The target is a transposase IS200-like domain-containing protein from Bacillaceae.

Target sequence: MSWRDDYKNQNYRSRRVLQIVNDHGDEMEIETISIKDHWHVIITICQEKHPFSEYLAEGIDHKSEKAAARKALKKLYQKAYPNQ

Starting nanobody, numbered sequentially along the chain: QVQLQESGGGLVQAGGSLRLSCAASGSVSGIYRSGWYRQAPGKEREFVAAIRDDGYTGYADSVKGRFTISRDNAKNTVYLQMNSLKPEDTAVYYCAVRNRRNRGRPYWGQGTQVTVSS

Backbone model:
């Protein structure tokens, strides 16, 4: 079953979307989904200035929204803002 | 609300070309950014290309020089021209759009399969 099926299925306890500006000045969209047995966090950056790139990463954790978010954010930053 | 329909996927040999289309309907007047993502089995979705309403474009490094995103505003349709296809490009390709009035999250299409055989 793909994330696309889960997205349309609406088989979740709660779903929230938050939009913030991060420490690089980029807008982040943070989608948090609470499902029966886990948290699923999806974070997207859409750069509005050069190079106009987009980045997306996901994190899953069975106990903690915060842990799922940290996993997603860590992967996202590695993609969007590689060290060096 | 915005509804998206992707088309143009299929099976193609390495080195070949495909053109994907994403037709948007519904509340389309506020769309300011459209793009393509892809997801191969067992992998996370990854960014492919985006186009802004002012014509500026962005591409993932893995597709630069091979893929071109464009838009026909009269048809509310975004295109992805994919040239010099590689087996690594095999994935489900998803269209996504962002509307000025709902900046909370993108609207996603259903996806179209692209399979590149060697």
């Amino acid at each position: 079953m793909s994330w696309r099926d889960d997205y349309k299925n609406q088989n979740y306890r709660s779903r929230r979307v938050l939009q913030i500006v991060n420490d690089h000045g980029d807008e982040m969209e943070i989608e948090t989904i609470s499902i029966k047995d886990h948290w699923h966090v999806i974070i997207t950056i859409c750069q509005e200035k050069h190079p106009f790139s987009e980045y997306l990463a996901e994190g899953i954790d069975h106990k903690s929204e915060k842990a799922a978010a940290r996993k997603a954010l860590k992967k996202l930053y590695q993609k969007a803002y590689p060290n060096q | 609300q915005v509804q998206l329909q992707e088309s143009g996927g299929g099976l193609v040999q390495a080195g070949g070309s495909l053109r994907l289309s994403c037709a948007a309907s519904g509340s389309v007047s506020g769309i300011y950014r459209s793009g393509w993502y892809r997801q191969a089995p067992g992998k996370e979705r990854e960014f492919v290309a985006a186009i802004r309403d002012d014509g500026y474009t962005g591409y993932a490094d893995s597709v630069k020089g091979r893929f071109t995103i464009s838009r026909d505003n009269a048809k509310n349709t975004v295109y992805l021209q994919m040239n010099s296809l590689k087996p690594e490009d095999t994935a489900v390709y998803y269209c996504a759009v962002r509307n000025r009035r709902n900046r909370g999250r993108p609207y996603w299409g259903q996806g179209t399969q692209v399979t590149v055989s060697s």

All structures and binding effects described here were computed, not measured.

## Mutant 1

The binder swaps Y32->V/T57->E replaced a CDR1 tyrosine that grazed the target's E48 and a CDR2 threonine that grazed its F52. The predicted effect was negative. No binding pose could be modelled with confidence, so the contacts offered no explanation, and the starting design remained the running best.

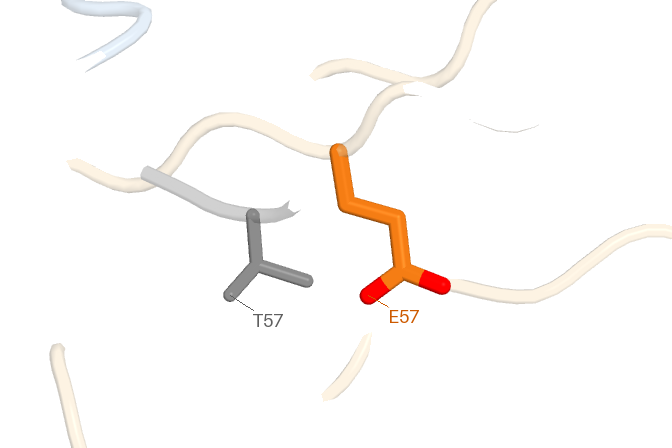
T57->E, with no target residue near enough to draw; close-ups show old side chains in gray, new ones in orange and target residues in blue. These views use one predicted model apiece and draw its polar contacts as dashes; the description keeps to bonds found in a majority of the models.

## Mutant 2

G58->A added a methyl group in CDR2, where the glycine lay lightly against the target's F52. Predicted binding was reduced, and the pose became uncertain. The position may have little spare room, or may need a backbone shape that glycine adopts most easily.

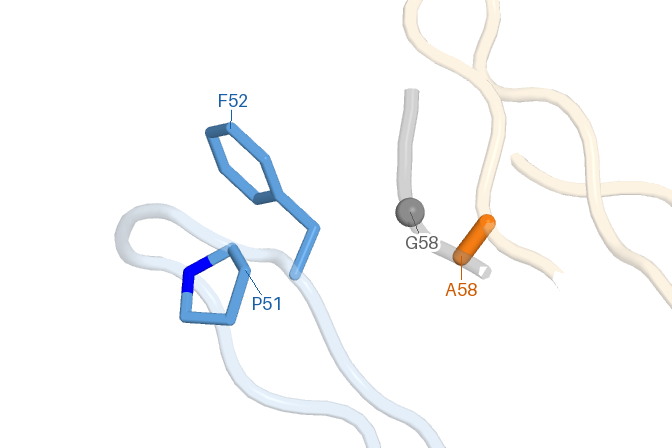
G58->A beside target residues P51 and F52.

## Mutant 3

R33->Y/T57->P/G58->K/R98->Y altered all three CDRs. R33 had formed salt bridges with the target's E48 and E54 and hydrogen-bonded to its Q47 backbone, while R98 paired with its E29. Both arginines rested on target C46, and T57 and G58 skimmed target F52.

The mutant scored below the running best and had no reliable pose. Removing positive charges from an acidic surface was a plausible cause, though the loss of G58 might have sufficed.

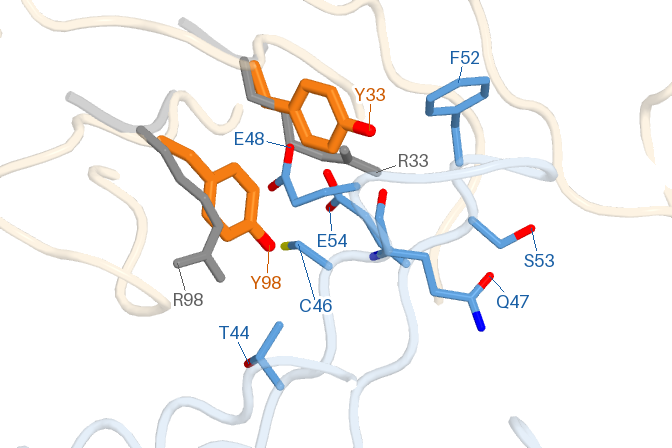
R33->Y and R98->Y, overlaid on the earlier pose, near target C46, Q47, E48 and E54.

## Mutant 4

In Y56->H/Y59->F/R98->E/P106->V, Y56 had leaned on the target's F52, Y59 had no lasting contact, R98 paired with target E29, and P106 brushed target Y7 and E29. The combination was predicted to impair binding. Its placement was uncertain, but a glutamate at 98 could have turned attraction to E29 into repulsion.

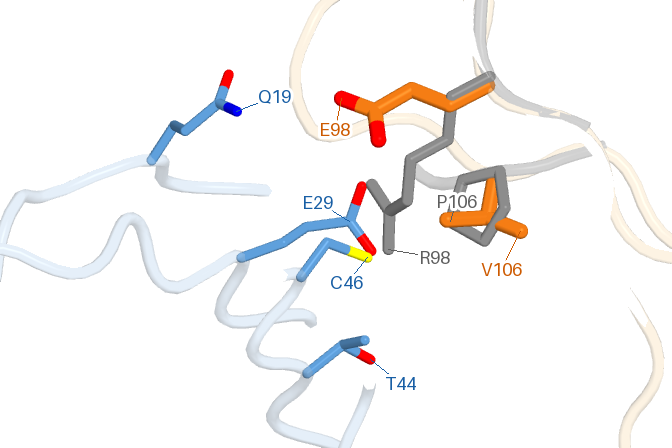
R98->E and P106->V, overlaid on the earlier pose, near target E29, T44 and C46.

## Mutant 5

R52->Y/R103->Y exchanged two arginines for aromatics. R52, in CDR2, had held the target's E48 by both side chain and backbone while lying against its F52. The backbone of R103, in CDR3, hydrogen-bonded to target Q19.

This mutant ranked lower, without a dependable pose. Tyrosine cannot form a salt bridge, which made R52 the likelier loss, since a backbone bond can survive a change of side chain.

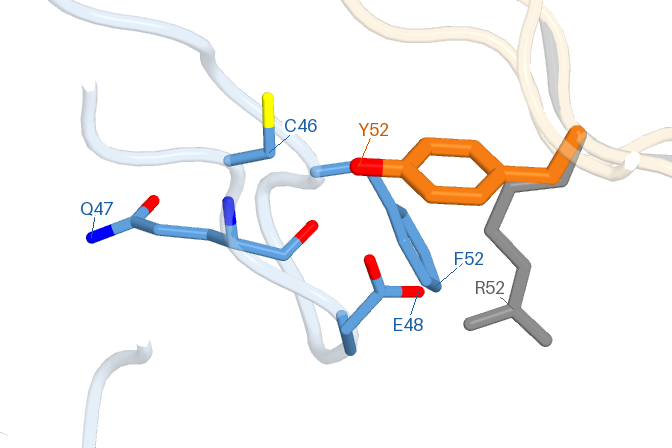
R52->Y, overlaid on the earlier pose, near target E48 and F52.

## Mutant 6

Y32->W/G58->R/G104->S/P106->K enlarged four residues with only glancing contacts: Y32 with the target's E48, G58 with its F52, G104 with its Q19 and E29, and P106 with its Y7 and E29. Predicted binding was reduced. No trustworthy pose emerged and no swap could be singled out, though G58 had again been replaced.

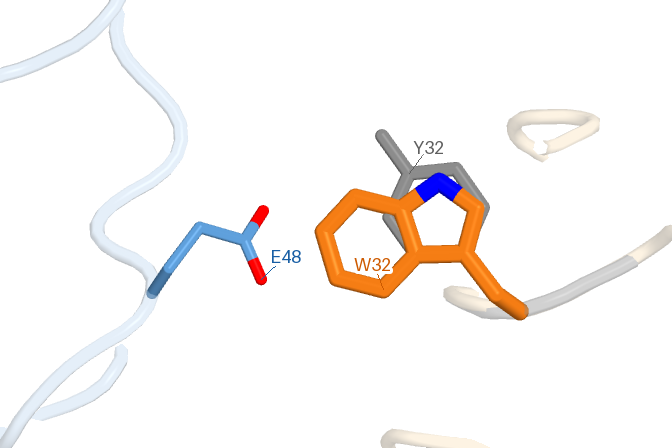
Y32->W, overlaid on the earlier pose, beside target E48.

## Mutant 7

R52->L changed only the arginine that gripped the target's E48 and lay against its F52. The predicted effect was negative, and the complex could not be placed confidently. Leucine can pack against an aromatic ring but offers no charge or side-chain hydrogen bond, suggesting that the polar grip on E48 mattered.

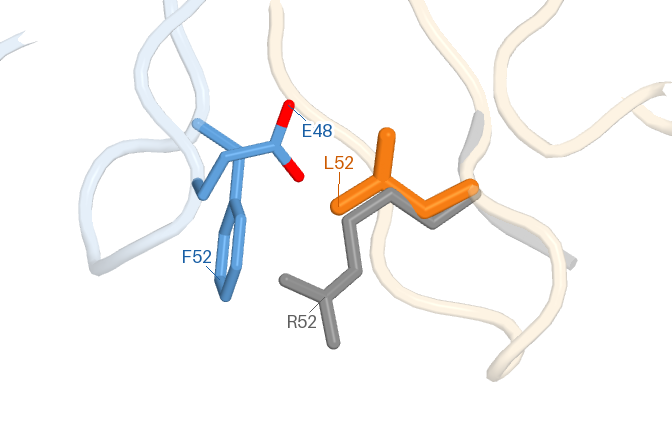
R52->L, overlaid on the earlier pose, beside target E48 and F52.

## Mutant 8

The next swaps were A50->T/Y56->F/R98->L/R105->V. A50 had grazed the target's F52 and E54, Y56 rested on that same F52, and R98 paired with target E29. R105 lay across target V17 and E29, close to the like-charged R15.

The mutant scored below the running best, with no convincing pose. Any relief from repulsion by R15 may have been outweighed by losing positive charge around E29.

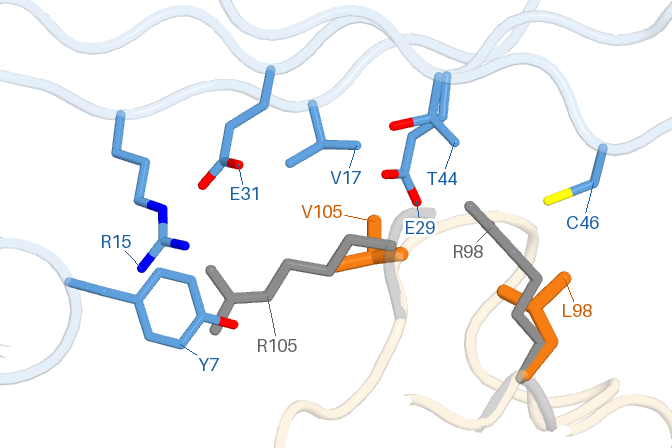
R105->V and R98->L, overlaid on the earlier pose, near target R15, V17, E29 and C46.

## Mutant 9

R52->Y/R98->K removed the arginine paired with the target's E48 and put lysine in place of the one paired with its E29. It ranked lower, and its pose was unresolved. Lysine kept the charge at 98, but the loss of R52 could explain the result, so lysine's suitability stayed unknown.

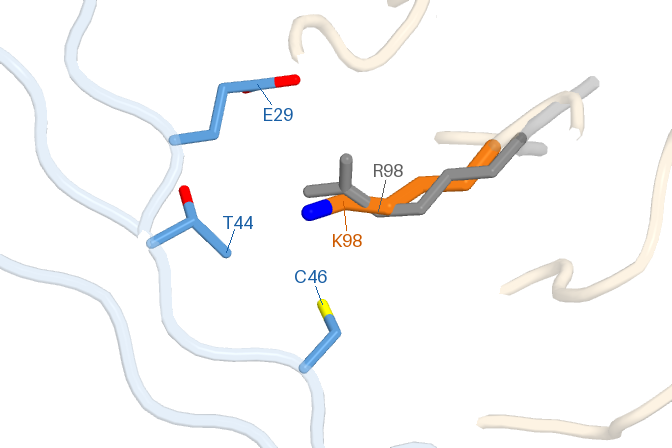
R98->K near target E29, T44 and C46.

## Mutant 10

G58->F/G104->A replaced two glycines, the first skimming the target's F52 and the second its Q19 and E29. The pair was predicted to impair binding and gave no firm pose. Since even alanine had been unfavorable at 58, the bulky phenylalanine was the stronger suspect.

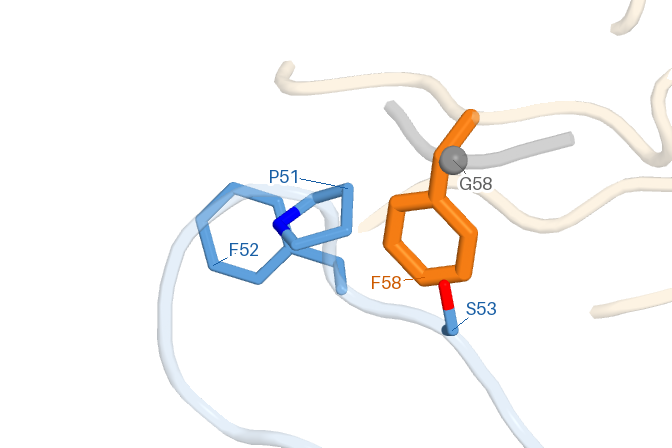
G58->F beside target P51, F52 and S53.

## Mutant 11

A50->H/R98->E put a ring where alanine had brushed the target's F52 and E54, and reversed the charge facing its E29. Predicted binding was reduced. With the pose in doubt, crowding at 50 and repulsion at 98 were both possible causes.

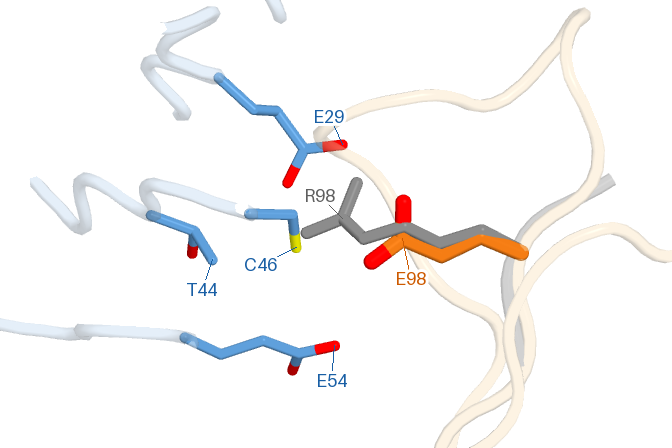
R98->E, overlaid on the earlier pose, near target E29, C46 and E54.

## Mutant 12

Y59->R/G104->A changed a CDR2 tyrosine with no persistent target contact and the CDR3 glycine that grazed the target's Q19 and E29. Predicted binding was greatly improved, and this mutant became the running best.

R59 lightly touched target F52, and A104 settled against target V17. The binder's Y32 gained a hydrogen bond to target E48, while its R103 traded the backbone bond to Q19 for a salt bridge with E48. Alanine may have steadied CDR3, and arginine may have suited the acidic surface, but their contributions could not be separated. The result did strengthen the case against F58 in mutant 10.

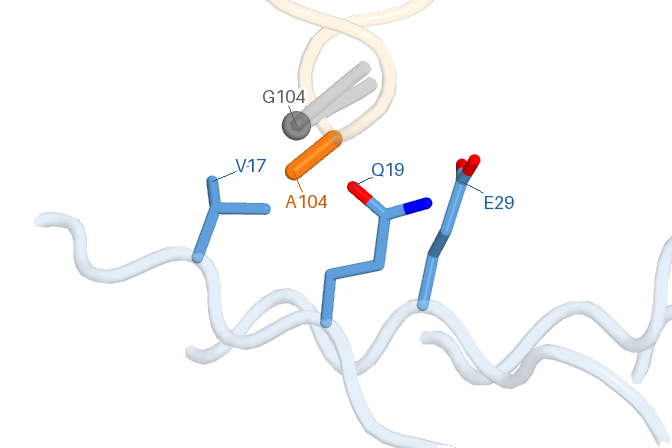
G104->A near target V17, Q19 and E29.

## Mutant 13

In V28->T/D53->T/Y56->D/T57->V, neither V28 nor D53 had a stable target contact, while Y56 rested on the target's F52 and T57 skimmed it. The predicted effect was positive, and all four swaps were carried forward.

D56 hydrogen-bonded to target H50 and fitted against both H50 and F52. T28 and T53 stayed out of contact, and V57 still only skimmed F52. Elsewhere, the binder's N102 gained a hydrogen bond to target Q19, while its R33 lost a bond to the target's S53 backbone and its packing against E54. The new link to H50 was a likely contributor, though the swaps arrived together.

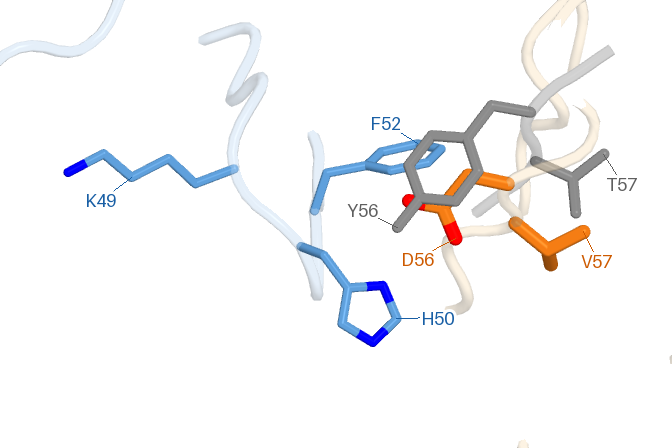
Y56->D and T57->V near target K49, H50 and F52.

## Mutant 14

D56->S shortened and neutralized the residue bonded to the target's H50 and nestled against its F52. The mutant scored below the running best. Serine made only faint contact with either, and the bond from binder N102 to target Q19 disappeared, although binder R33 gained packing on target C46 and E54. Aspartate's reach or charge therefore seemed useful beside the histidine.

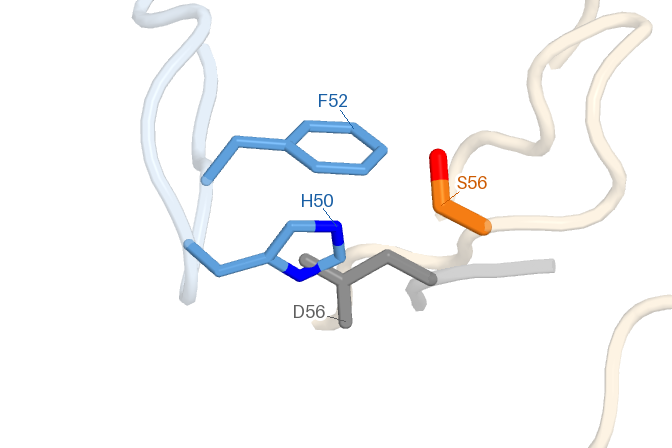
D56->S beside target H50 and F52.

## Mutant 15

R52->L/D56->L made hydrophobic the binder's partners for target E48 and H50, both of which also touched target F52. Predicted binding was sharply reduced.

L52 made no lasting contact, and L56 kept F52 but lost H50. The binder's Y32 and R33 also let go of E48, and gains elsewhere, including a salt bridge from its R98 to target E29, did not compensate. The polar contacts with this target loop appeared to support one another.

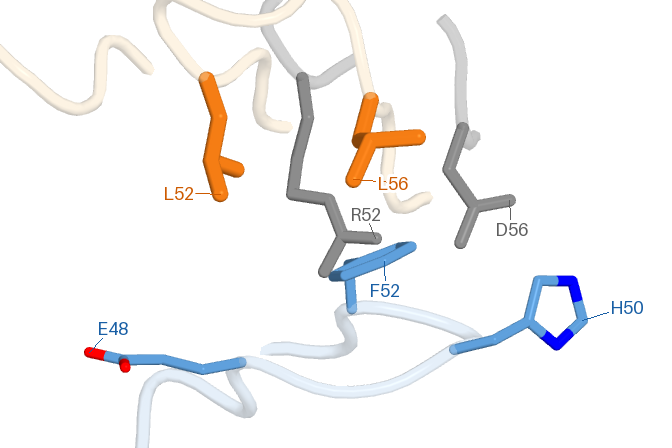
D56->L and R52->L near target E48, H50 and F52.

## Mutant 16

R52->Y, this time alone, removed the arginine that clasped the target's E48 and lay on its F52. It ranked far lower, and no credible pose was found. As with leucine, the likely reason was that a neutral side chain could not replace the salt bridge, however well it might suit F52.

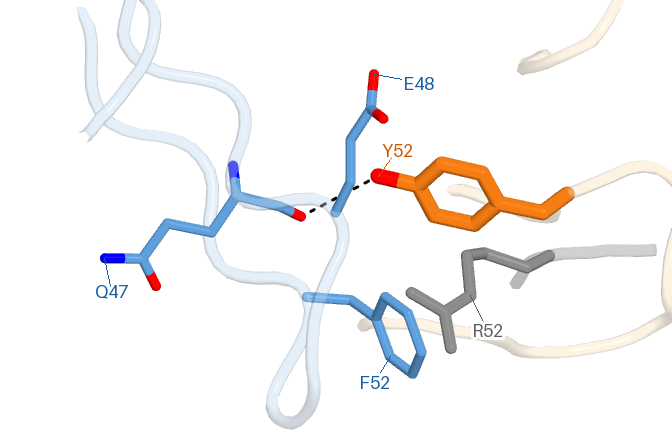
R52->Y near target Q47, E48 and F52.

## Mutant 17

A50->L enlarged a CDR2 alanine that by now sat against the target's F52. The predicted effect was strongly negative.

Leucine contacted both F52 and E54 of the target, and binder R105 gained contacts with target Y7, R15 and E31. However, binder R52 lost its bond to the E48 backbone, and binder R33 lost its packing on F52. The extra bulk probably displaced more valuable interactions than it added.

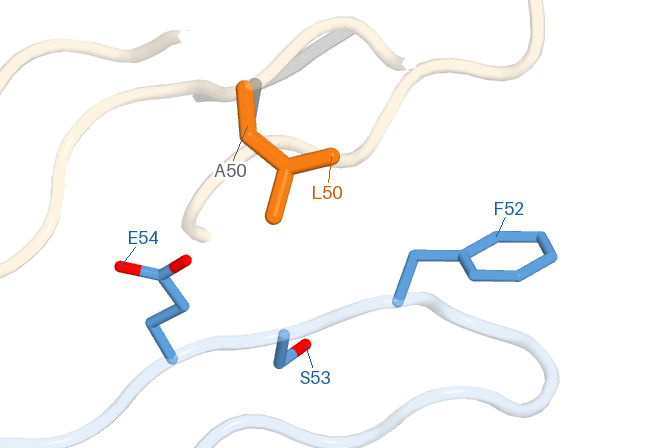
A50->L beside target F52, S53 and E54.

## Mutant 18

A50->H/G58->W/R98->M/A104->R enlarged three small residues and neutralized an arginine. A50 and G58 had adjoined the target's F52, and R98 now rested on its C46 and paired with its E54. A104 lay against target E29, with a backbone hydrogen bond to target T44.

The mutant scored far below the running best and could not be positioned reliably. Crowding near F52 would fit the earlier single swaps at 50 and 58, but the other changes may also have contributed.

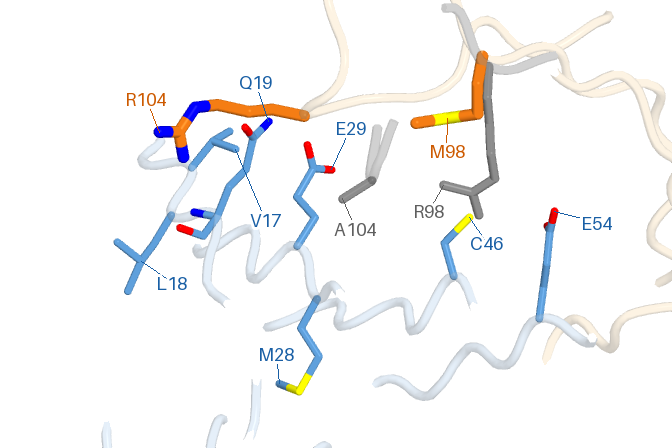
A104->R and R98->M, overlaid on the earlier pose, near target Q19, E29, C46 and E54.

## Mutant 19

P106->L replaced a CDR3 proline in light contact with the target's E29 and T44. The swap was predicted to improve binding, and the mutant became the running best. Leucine only brushed target T44 and E54, and binder Y37 lost its packing against E54, so the contacts did not explain the gain. Releasing proline's backbone constraint may have let the loop settle.

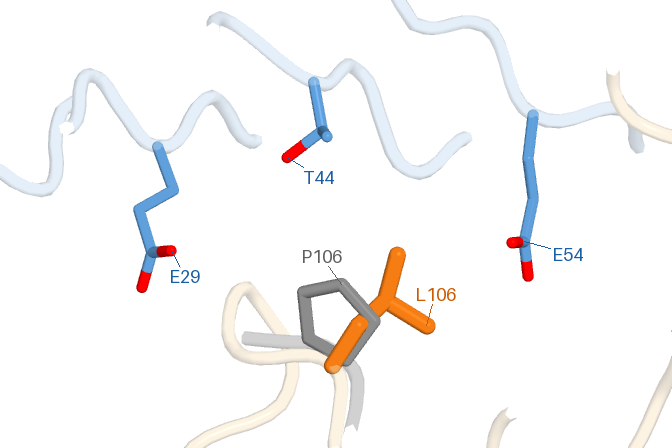
P106->L near target E29, T44 and E54.

## What the target wants

The best design overall carried V28->T/D53->T/Y56->D/T57->V/Y59->R/G104->A/P106->L. It ranked far higher than the start, with a confidently predicted interface.

Its sequence: QVQLQESGGGLVQAGGSLRLSCAASGSTSGIYRSGWYRQAPGKEREFVAAIRTDGDVGRADSVKGRFTISRDNAKNTVYLQMNSLKPEDTAVYYCAVRNRRNRARLYWGQGTQVTVSS

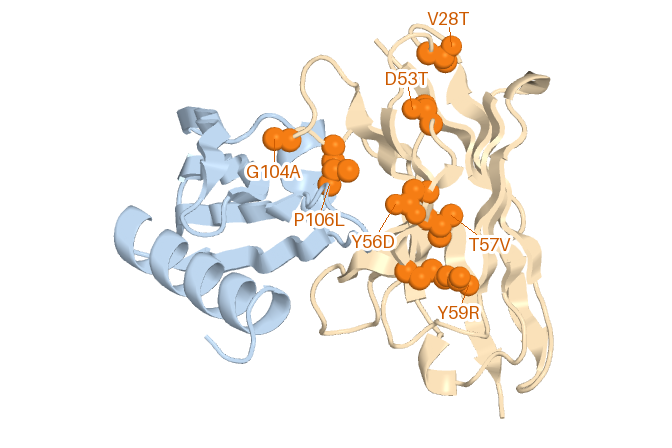
The final complex, with the target in pale blue, the binder in pale orange and side chains that differ from the start as orange spheres.

The predictions favored a binder that met the target's acidic residues with arginines. Target E48 was surrounded by the binder's Y32, R33, R52 and R103, target E54 paired with R33 and R98, and target E29 paired with R105. The evidence was clearest for R52, where leucine and tyrosine were each unfavorable alone. The other arginines were changed only in combinations.

Around the target's H50 and F52, the predictions favored aspartate at binder position 56, able to hydrogen-bond to the histidine, and very small residues at 50 and 58. R59 and A104 were favorable as a pair, and leucine was preferred to proline at 106.

The binder's framework, never varied, supplied the rest of the modelled interface. R45, Y94 and W108 covered target W3, while Y37, R45 and W108 met target L56. E44 paired with target K75 and K79, and R45 with target E58.

The predictions argued against enlarging A50 or G58, replacing D56 with serine, or trading the polar hold on the target's E48 and H50 for hydrophobic bulk.